# Designing a minibinder for a Treponema phagedenis helix-turn-helix protein

The target, a helix-turn-helix type 11 domain-containing protein (possibly a single domain of it): MNMNKKEGKVQFWRLLKIDELIRGKKYPTAKSLAKEFEVSTRTIERDIEFLRDMYNAPISYDYSKRGYKYTSDSFF

The starting binder, 76 residues long: MPRRRISEEERERRRREAVKTFKEASDGVFDRVERLLDELLGDDEESQRIRREVMMALFEVLMRAYREMMRAVEAQ

Co-folded model of the target and the binder:
């Protein structure tokens, strides 16, 4: 049994889609993303932390739009 | 210098084809890399570190490539 299943490609595409939605000003939420990808909201929150920590993505929560946004487009 | 105009339908088709091709290529790379890592590495701490480093480098390269591809597609 390979315990290192193909999580990498699945996580990669999820991160890429999250980035695309935020960059496109769709203001996704952890709940909406969890529903779209059929994962827990905690998994989405970990993905957001991953983008922030590993790629210095300037993700903030917009309380007026009720969703994630970038505060700058100056990162990787 | 000639002006080139493509229809909105053709631009959308080109975008879809680019994304599809990229996804097929990236999925294939992840499958090959993960298969090789499974064959060469165990579950010890050093092996897990190496696996993490390889996957992070792959994520970074592919995310940057995707961004550049999408910029080129949107500029058509």
């Amino acid at each position: 049994m390979n315990m290192n299943k193909k999580e990498g490609k699945v996580q990669f595409w999820r991160l890429l889609k999250i980035d695309e939605l935020i960059r496109g000003k769709k203001y996704p939420t952890a709940k909406s993303l969890a529903k779209e990808f059929e994962v827990s909201t905690r998994t989405i929150e970990r993905d957001i932390e991953f983008l922030r920590d590993m790629y210095n993505a300037p993700i903030s929560y917009d309380y007026s739009k009720r969703g994630y946004k970038y505060t700058s487009d100056s990162f990787f | 210098m000639p002006r080139r105009r493509i229809s909105e339908e053709e631009r959308e088709r080109r975008r879809r084809e680019a994304v599809k091709t990229f996804k097929e290529a990236s999925d294939g790379v992840f499958d090959r890399v993960e298969r090789l890592l499974d064959e060469l590495l165990g579950d010890d701490e050093e092996s897990q570190r190496i696996r993490r480093e390889v996957m992070m480098a792959l994520f970074e390269v592919l995310m940057r490539a995707y961004r550049e591809m999408m910029r080129a597609v949107e500029a058509q």

The site is mostly helical. The target's Phe12, Trp13, Leu15, Leu16, Phe50, Tyr55 and Phe76 form a hydrophobic surface, accompanied by the charged Lys9, Asp19, Glu20 and Arg23. The binder lays two helices against it. All structures and outcomes here are computed predictions, untested by experiment.

Each variant makes its swaps in the parent, meaning the best binder so far.

1. What follows from Arg71→Ala, which trims a helix 2 residue with no lasting target contact? Predicted binding is unchanged, and the starting design stays the parent. Alanine makes no steady contact either, so the long side chain seems dispensable in this pose.

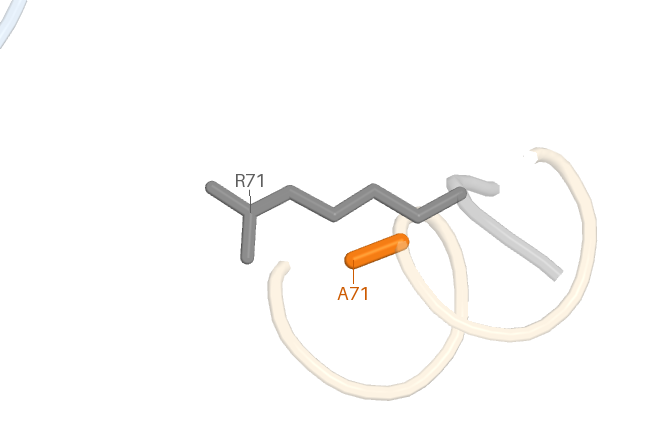
The Arg71→Ala swap, with the old side chain gray and the new one orange; target residues, blue in the close-ups, are too distant to appear here. In every panel, a dashed line is a polar contact in that particular model; some don't hold up in repeat predictions, and the text doesn't count them.

2. Glu60 on helix 2 rests against the target's Tyr55; does shortening it with Glu60→Asp matter? The variant scores level with the parent and is not kept. Asp60 hydrogen-bonds to that tyrosine, while the binder's Tyr66 moves its hydrogen bond from target Glu20 to Asp19. Gains and losses across the interface may cancel.

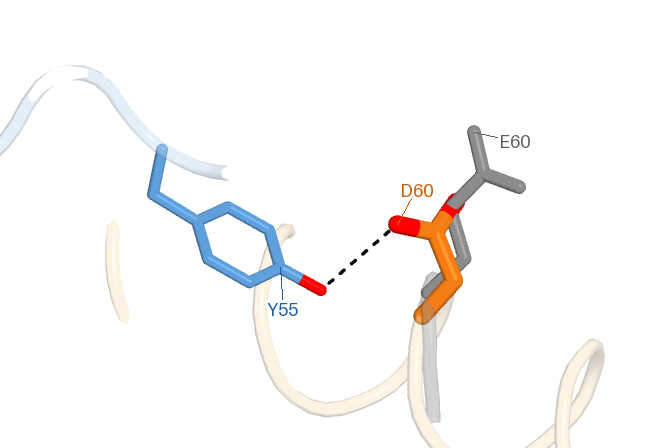
Glu60→Asp beside target Tyr55, with the parent laid onto the new pose.

3. On helix 2, Tyr66 touches target Leu16 and hydrogen-bonds to Glu20, while Arg67 lies against target Arg23 and Phe76, bonding to the latter's backbone. How does Tyr66→Leu/Arg67→Tyr fare? It scores far below the parent, and the binder can no longer be placed reliably. Losing both sets of hydrogen bonds is a plausible cause, but neither swap can be blamed alone.

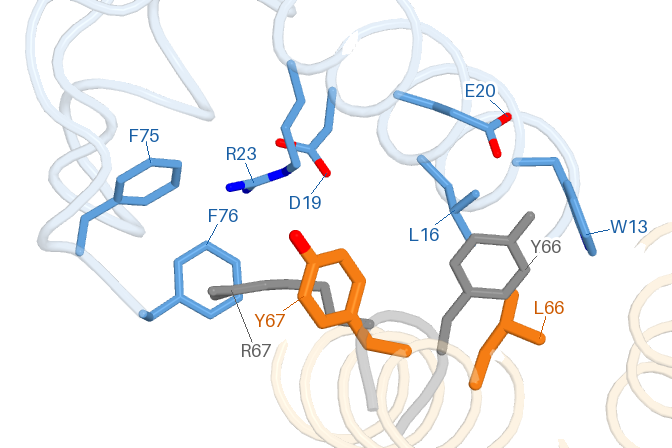
Tyr66→Leu/Arg67→Tyr laid onto the parent's pose, near target Leu16, Glu20, Arg23 and Phe76.

4. Asp31 on helix 1 forms a salt bridge with target Lys9, and the binder's Tyr66 hydrogen-bonds to target Glu20. What does Asp31→Leu/Tyr66→Phe do? Predicted binding is sharply reduced, with no dependable pose. Neither new side chain can make those polar links, which may explain the drop, though their separate costs are unknown.

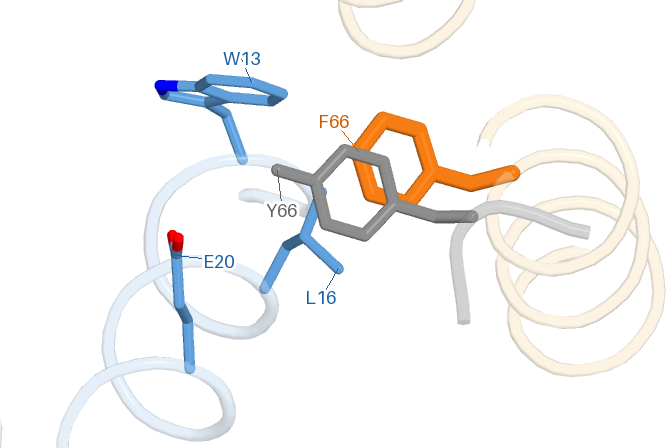
Tyr66→Phe with target Trp13, Leu16 and Glu20.

5. Ser26 on helix 1 only grazes the target's Phe12 and Trp13. Does Ser26→Ala make a difference? Expected affinity is about the same, so serine stays. Ala26 settles against target Trp13, suggesting that either small side chain fits here.

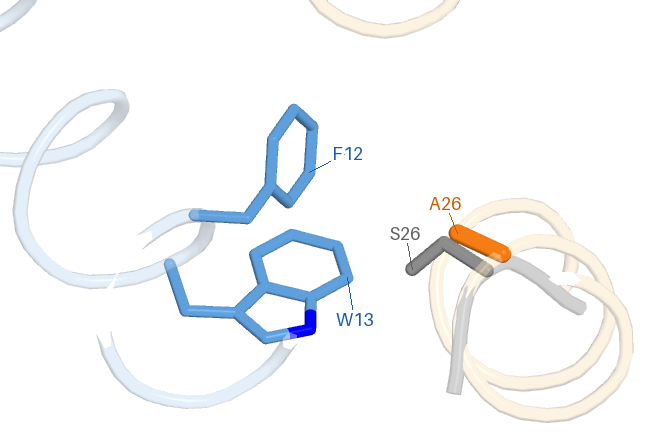
Ser26→Ala next to target Phe12 and Trp13.

6. On helix 2, Met56 meets target Met54, and Phe59 nestles among target Gly8, Gln11, Phe12, Leu15 and Phe50. What comes of Met56→Arg/Phe59→Tyr? Predicted binding is unchanged, and the parent stands. Tyr59 keeps most of the ring's packing and hydrogen-bonds to target Gln11 and the Gly8 backbone, while Arg56 scarcely reaches the methionine. Both swaps may be harmless, or one may offset the other.

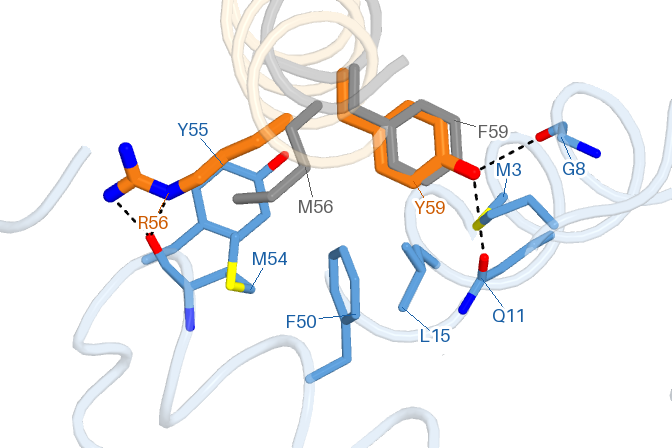
Met56→Arg/Phe59→Tyr among target Gly8, Gln11, Leu15, Phe50 and Met54.

7. Arg51 on helix 2 just brushes the target's Asn4. What is the effect of Arg51→His? The swap is expected to reduce affinity. Histidine makes the same faint contact, so the contacts do not explain the loss.

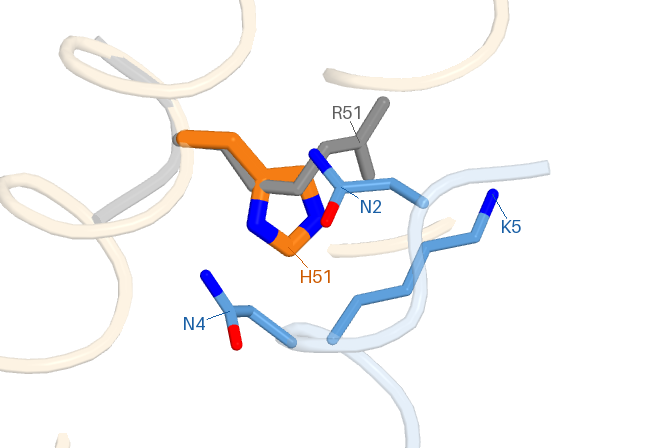
Arg51→His near target Asn2, Asn4 and Lys5, with the parent laid onto the new pose.

8. The binder's Ser26 lightly touches target Phe12 and Trp13, and Glu68 on helix 2 has no steady partner on the target. Where does Ser26→Gly/Glu68→Arg land? It scores below the parent. Gly26 skims target Trp13, Arg68 makes no lasting contact, and the binder's Met63 leaves target Phe12, although its Asp38 gains a salt bridge to target Lys5. Glycine may loosen helix 1, but the charge reversal could also contribute.

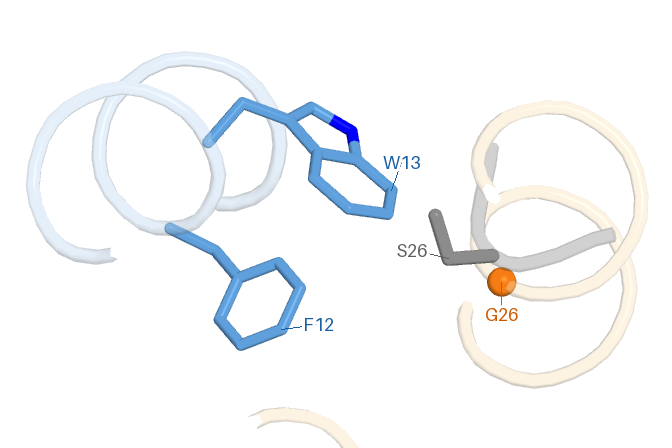
Ser26→Gly beside target Phe12 and Trp13.

9. Phe30 on helix 1 lies across the target's Gly8, Lys9 and Phe12. What if Phe30→Tyr adds a hydroxyl? Predicted binding holds steady, and the swap is not adopted. Tyr30 covers the same residues, while the pose shifts and trades some contacts elsewhere. The shared aromatic ring is probably what counts.

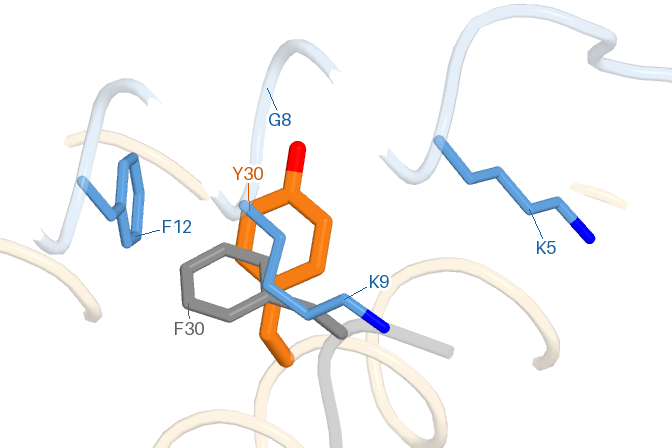
Phe30→Tyr with target Lys5, Gly8, Lys9 and Phe12.

10. Glu74, near the end of helix 2, has no stable contact with the target. Does Glu74→Asp change anything? It is expected to enhance affinity, and this variant becomes the parent. Asp74 forms a salt bridge with target Arg23, and in a shifted pose the binder's Glu12, Arg15 and Val19 reach target Lys26, Arg23 and Glu20, respectively. The shorter acid may favor a seating that engages this charged edge, at the price of some packing elsewhere.

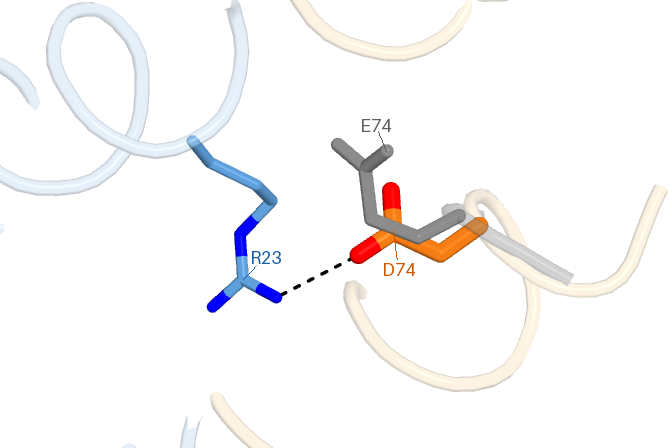
Glu74→Asp and target Arg23, with the previous binder laid onto the new pose.

11. What happens when Phe30→Gly removes the ring that covers target Gly8, Lys9 and Phe12? Predicted binding falls steeply, and no trustworthy pose emerges. Since tyrosine is tolerated here, the likely cause is lost aromatic packing, perhaps compounded by glycine's weak tendency to form helices.

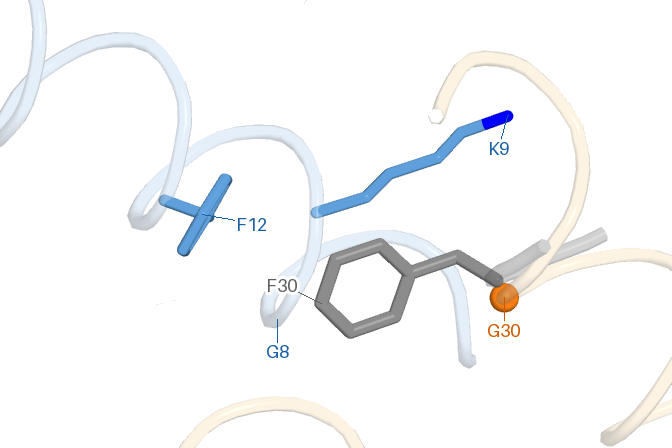
Phe30→Gly laid onto the parent's pose, by target Gly8, Lys9 and Phe12.

12. With the binder's Phe30 on that same patch and its Asp74 paired with target Arg23, how does Phe30→Tyr/Asp74→Asn compare? It scores below the parent. Tyr30 adds a hydrogen bond to the backbone of target Lys9, but Asn74 loses the salt bridge, the pose shifts, and the contacts recently gained by the binder's Glu12, Arg15 and Val19 disappear. The missing charge is the likelier cause, as Phe30→Tyr alone is neutral in the earlier parent.

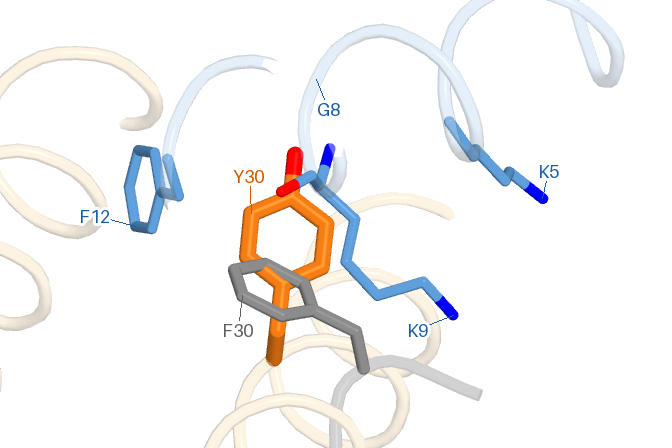
The Phe30→Tyr half of the pair, with target Lys5, Gly8, Lys9 and Phe12.

13. In the current parent, Arg67 leans on the target's Tyr55 and Phe76. What does Arg67→Leu bring? Predicted binding is improved, and the swap is carried forward. Leu67 keeps both partners and also touches target Phe75. A nonpolar side chain probably suits these rings, and it removes a positive charge from the neighborhood of target Arg23.

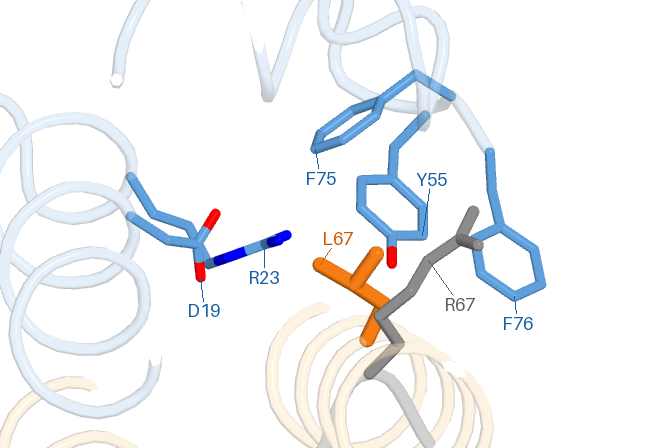
Arg67→Leu among target Asp19, Arg23, Tyr55, Phe75 and Phe76.

14. Arg16 on helix 1 hardly reaches target Glu20, and the binder's Glu60 now only skims target Tyr55. How does Arg16→His/Glu60→Asp turn out? It scores above the parent and replaces it. His16 hydrogen-bonds to target Glu20 and Asp60 to target Tyr55, so shorter side chains seem to turn glancing contacts into defined ones. Glu60→Asp alone is neutral in variant 2, which hints at a role for His16, but the pose has since moved and either swap could contribute.

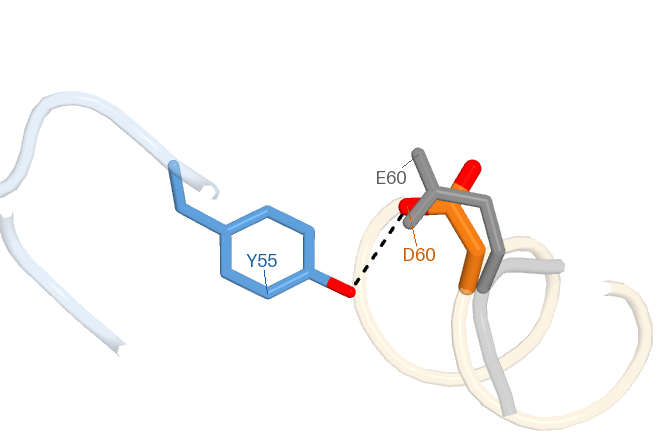
Glu60→Asp facing target Tyr55.

15. Val19 on helix 1 sits against the target's Glu20. What results from Val19→Lys? Affinity is expected to drop. Lys19 makes a salt bridge with that glutamate and touches target Trp13 and Leu16, but it also approaches the target's positive Lys17, and the binder's Ser26 loses a hydrogen bond to target Trp13. Crowding, perhaps with repulsion, may outweigh the new pairing.

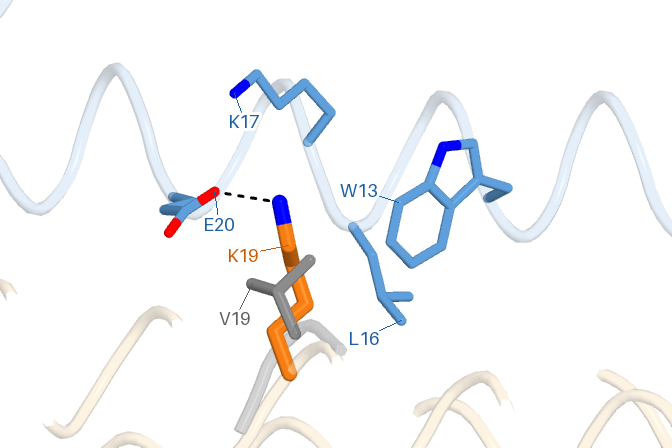
Val19→Lys with target Trp13, Leu16, Lys17 and Glu20.

16. The binder's Leu67 rests on target Tyr55 and Phe76, with target Arg23 nearby. What does Leu67→Glu do? Predicted binding is greatly reduced. Glu67 pairs with the arginine and still touches the phenylalanine but leaves the tyrosine, while the binder's Ser26 and Asp27 lose links to the target's Lys9 and Trp13 region. A salt bridge probably cannot repay the cost of placing a carboxylate against this aromatic patch.

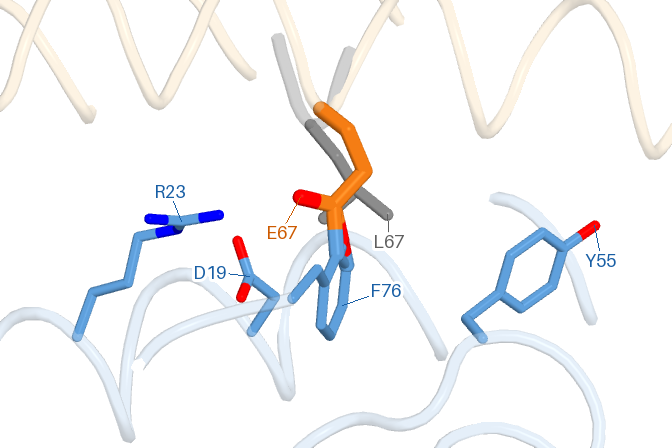
Leu67→Glu near target Asp19, Arg23, Tyr55 and Phe76.

17. How does Val19→His fare, putting a ring in place of the valine that touches target Glu20? This variant scores below the parent. His19 contacts target Leu16, Lys17 and Glu20, yet the hydrogen bond from the binder's Ser26 to target Trp13 is lost again. Lysine and histidine are both larger than valine, so bulk here may disturb the seating of helix 1.

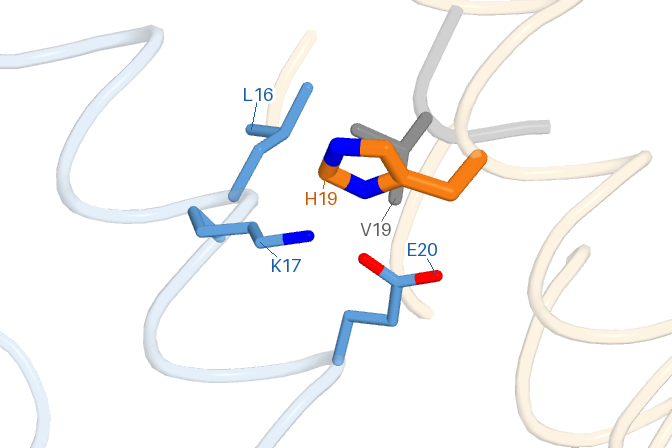
Val19→His beside target Leu16, Lys17 and Glu20.

The best design is variant 14, which carries Arg16→His/Glu60→Asp/Arg67→Leu/Glu74→Asp and scores far above the start in predicted binding: MPRRRISEEERERRRHEAVKTFKEASDGVFDRVERLLDELLGDDEESQRIRREVMMALFDVLMRAYLEMMRAVDAQ

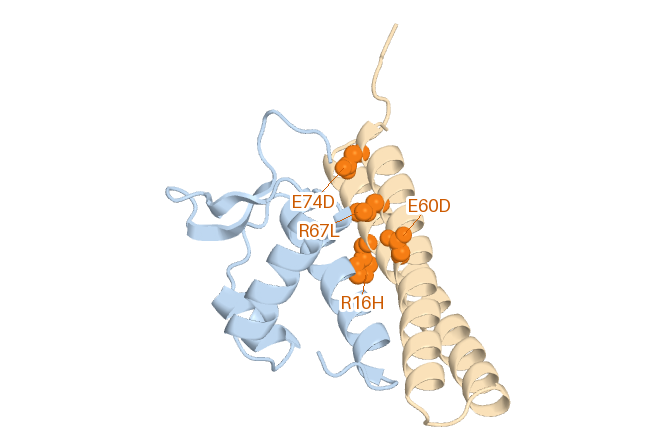
The final complex, with the target pale blue, the binder pale orange and the side chains that differ from the start as orange spheres.

The predictions favor a hydrophobic center, with the binder's Phe30, Phe59, Leu62 and Met63 gathered around target Phe12. Binder position 30 appears to need an aromatic ring, either phenylalanine or tyrosine. At position 67, leucine against target Tyr55 and Phe76 does best of the residues tried. Compact side chains suit helix 1 at positions 19 (valine) and 26 (serine or alanine).

Around that center, they favor matched polar partners: Asp74 for target Arg23, Asp27 and Asp31 for target Lys9, and Tyr66 for target Asp19. His16 and Asp60, introduced together, supply hydrogen bonds to target Glu20 and Tyr55.

In the binder, the predictions argue against glycine at 30, an acid at 67, lysine or histidine at 19, histidine at 51 and probably a neutral residue at 74. Replacing Tyr66 or Asp31, or putting glycine at 26, also looks risky, though each is tested only alongside another swap. A new salt bridge is no guarantee of better predicted binding when it comes at the expense of existing packing and hydrogen bonds.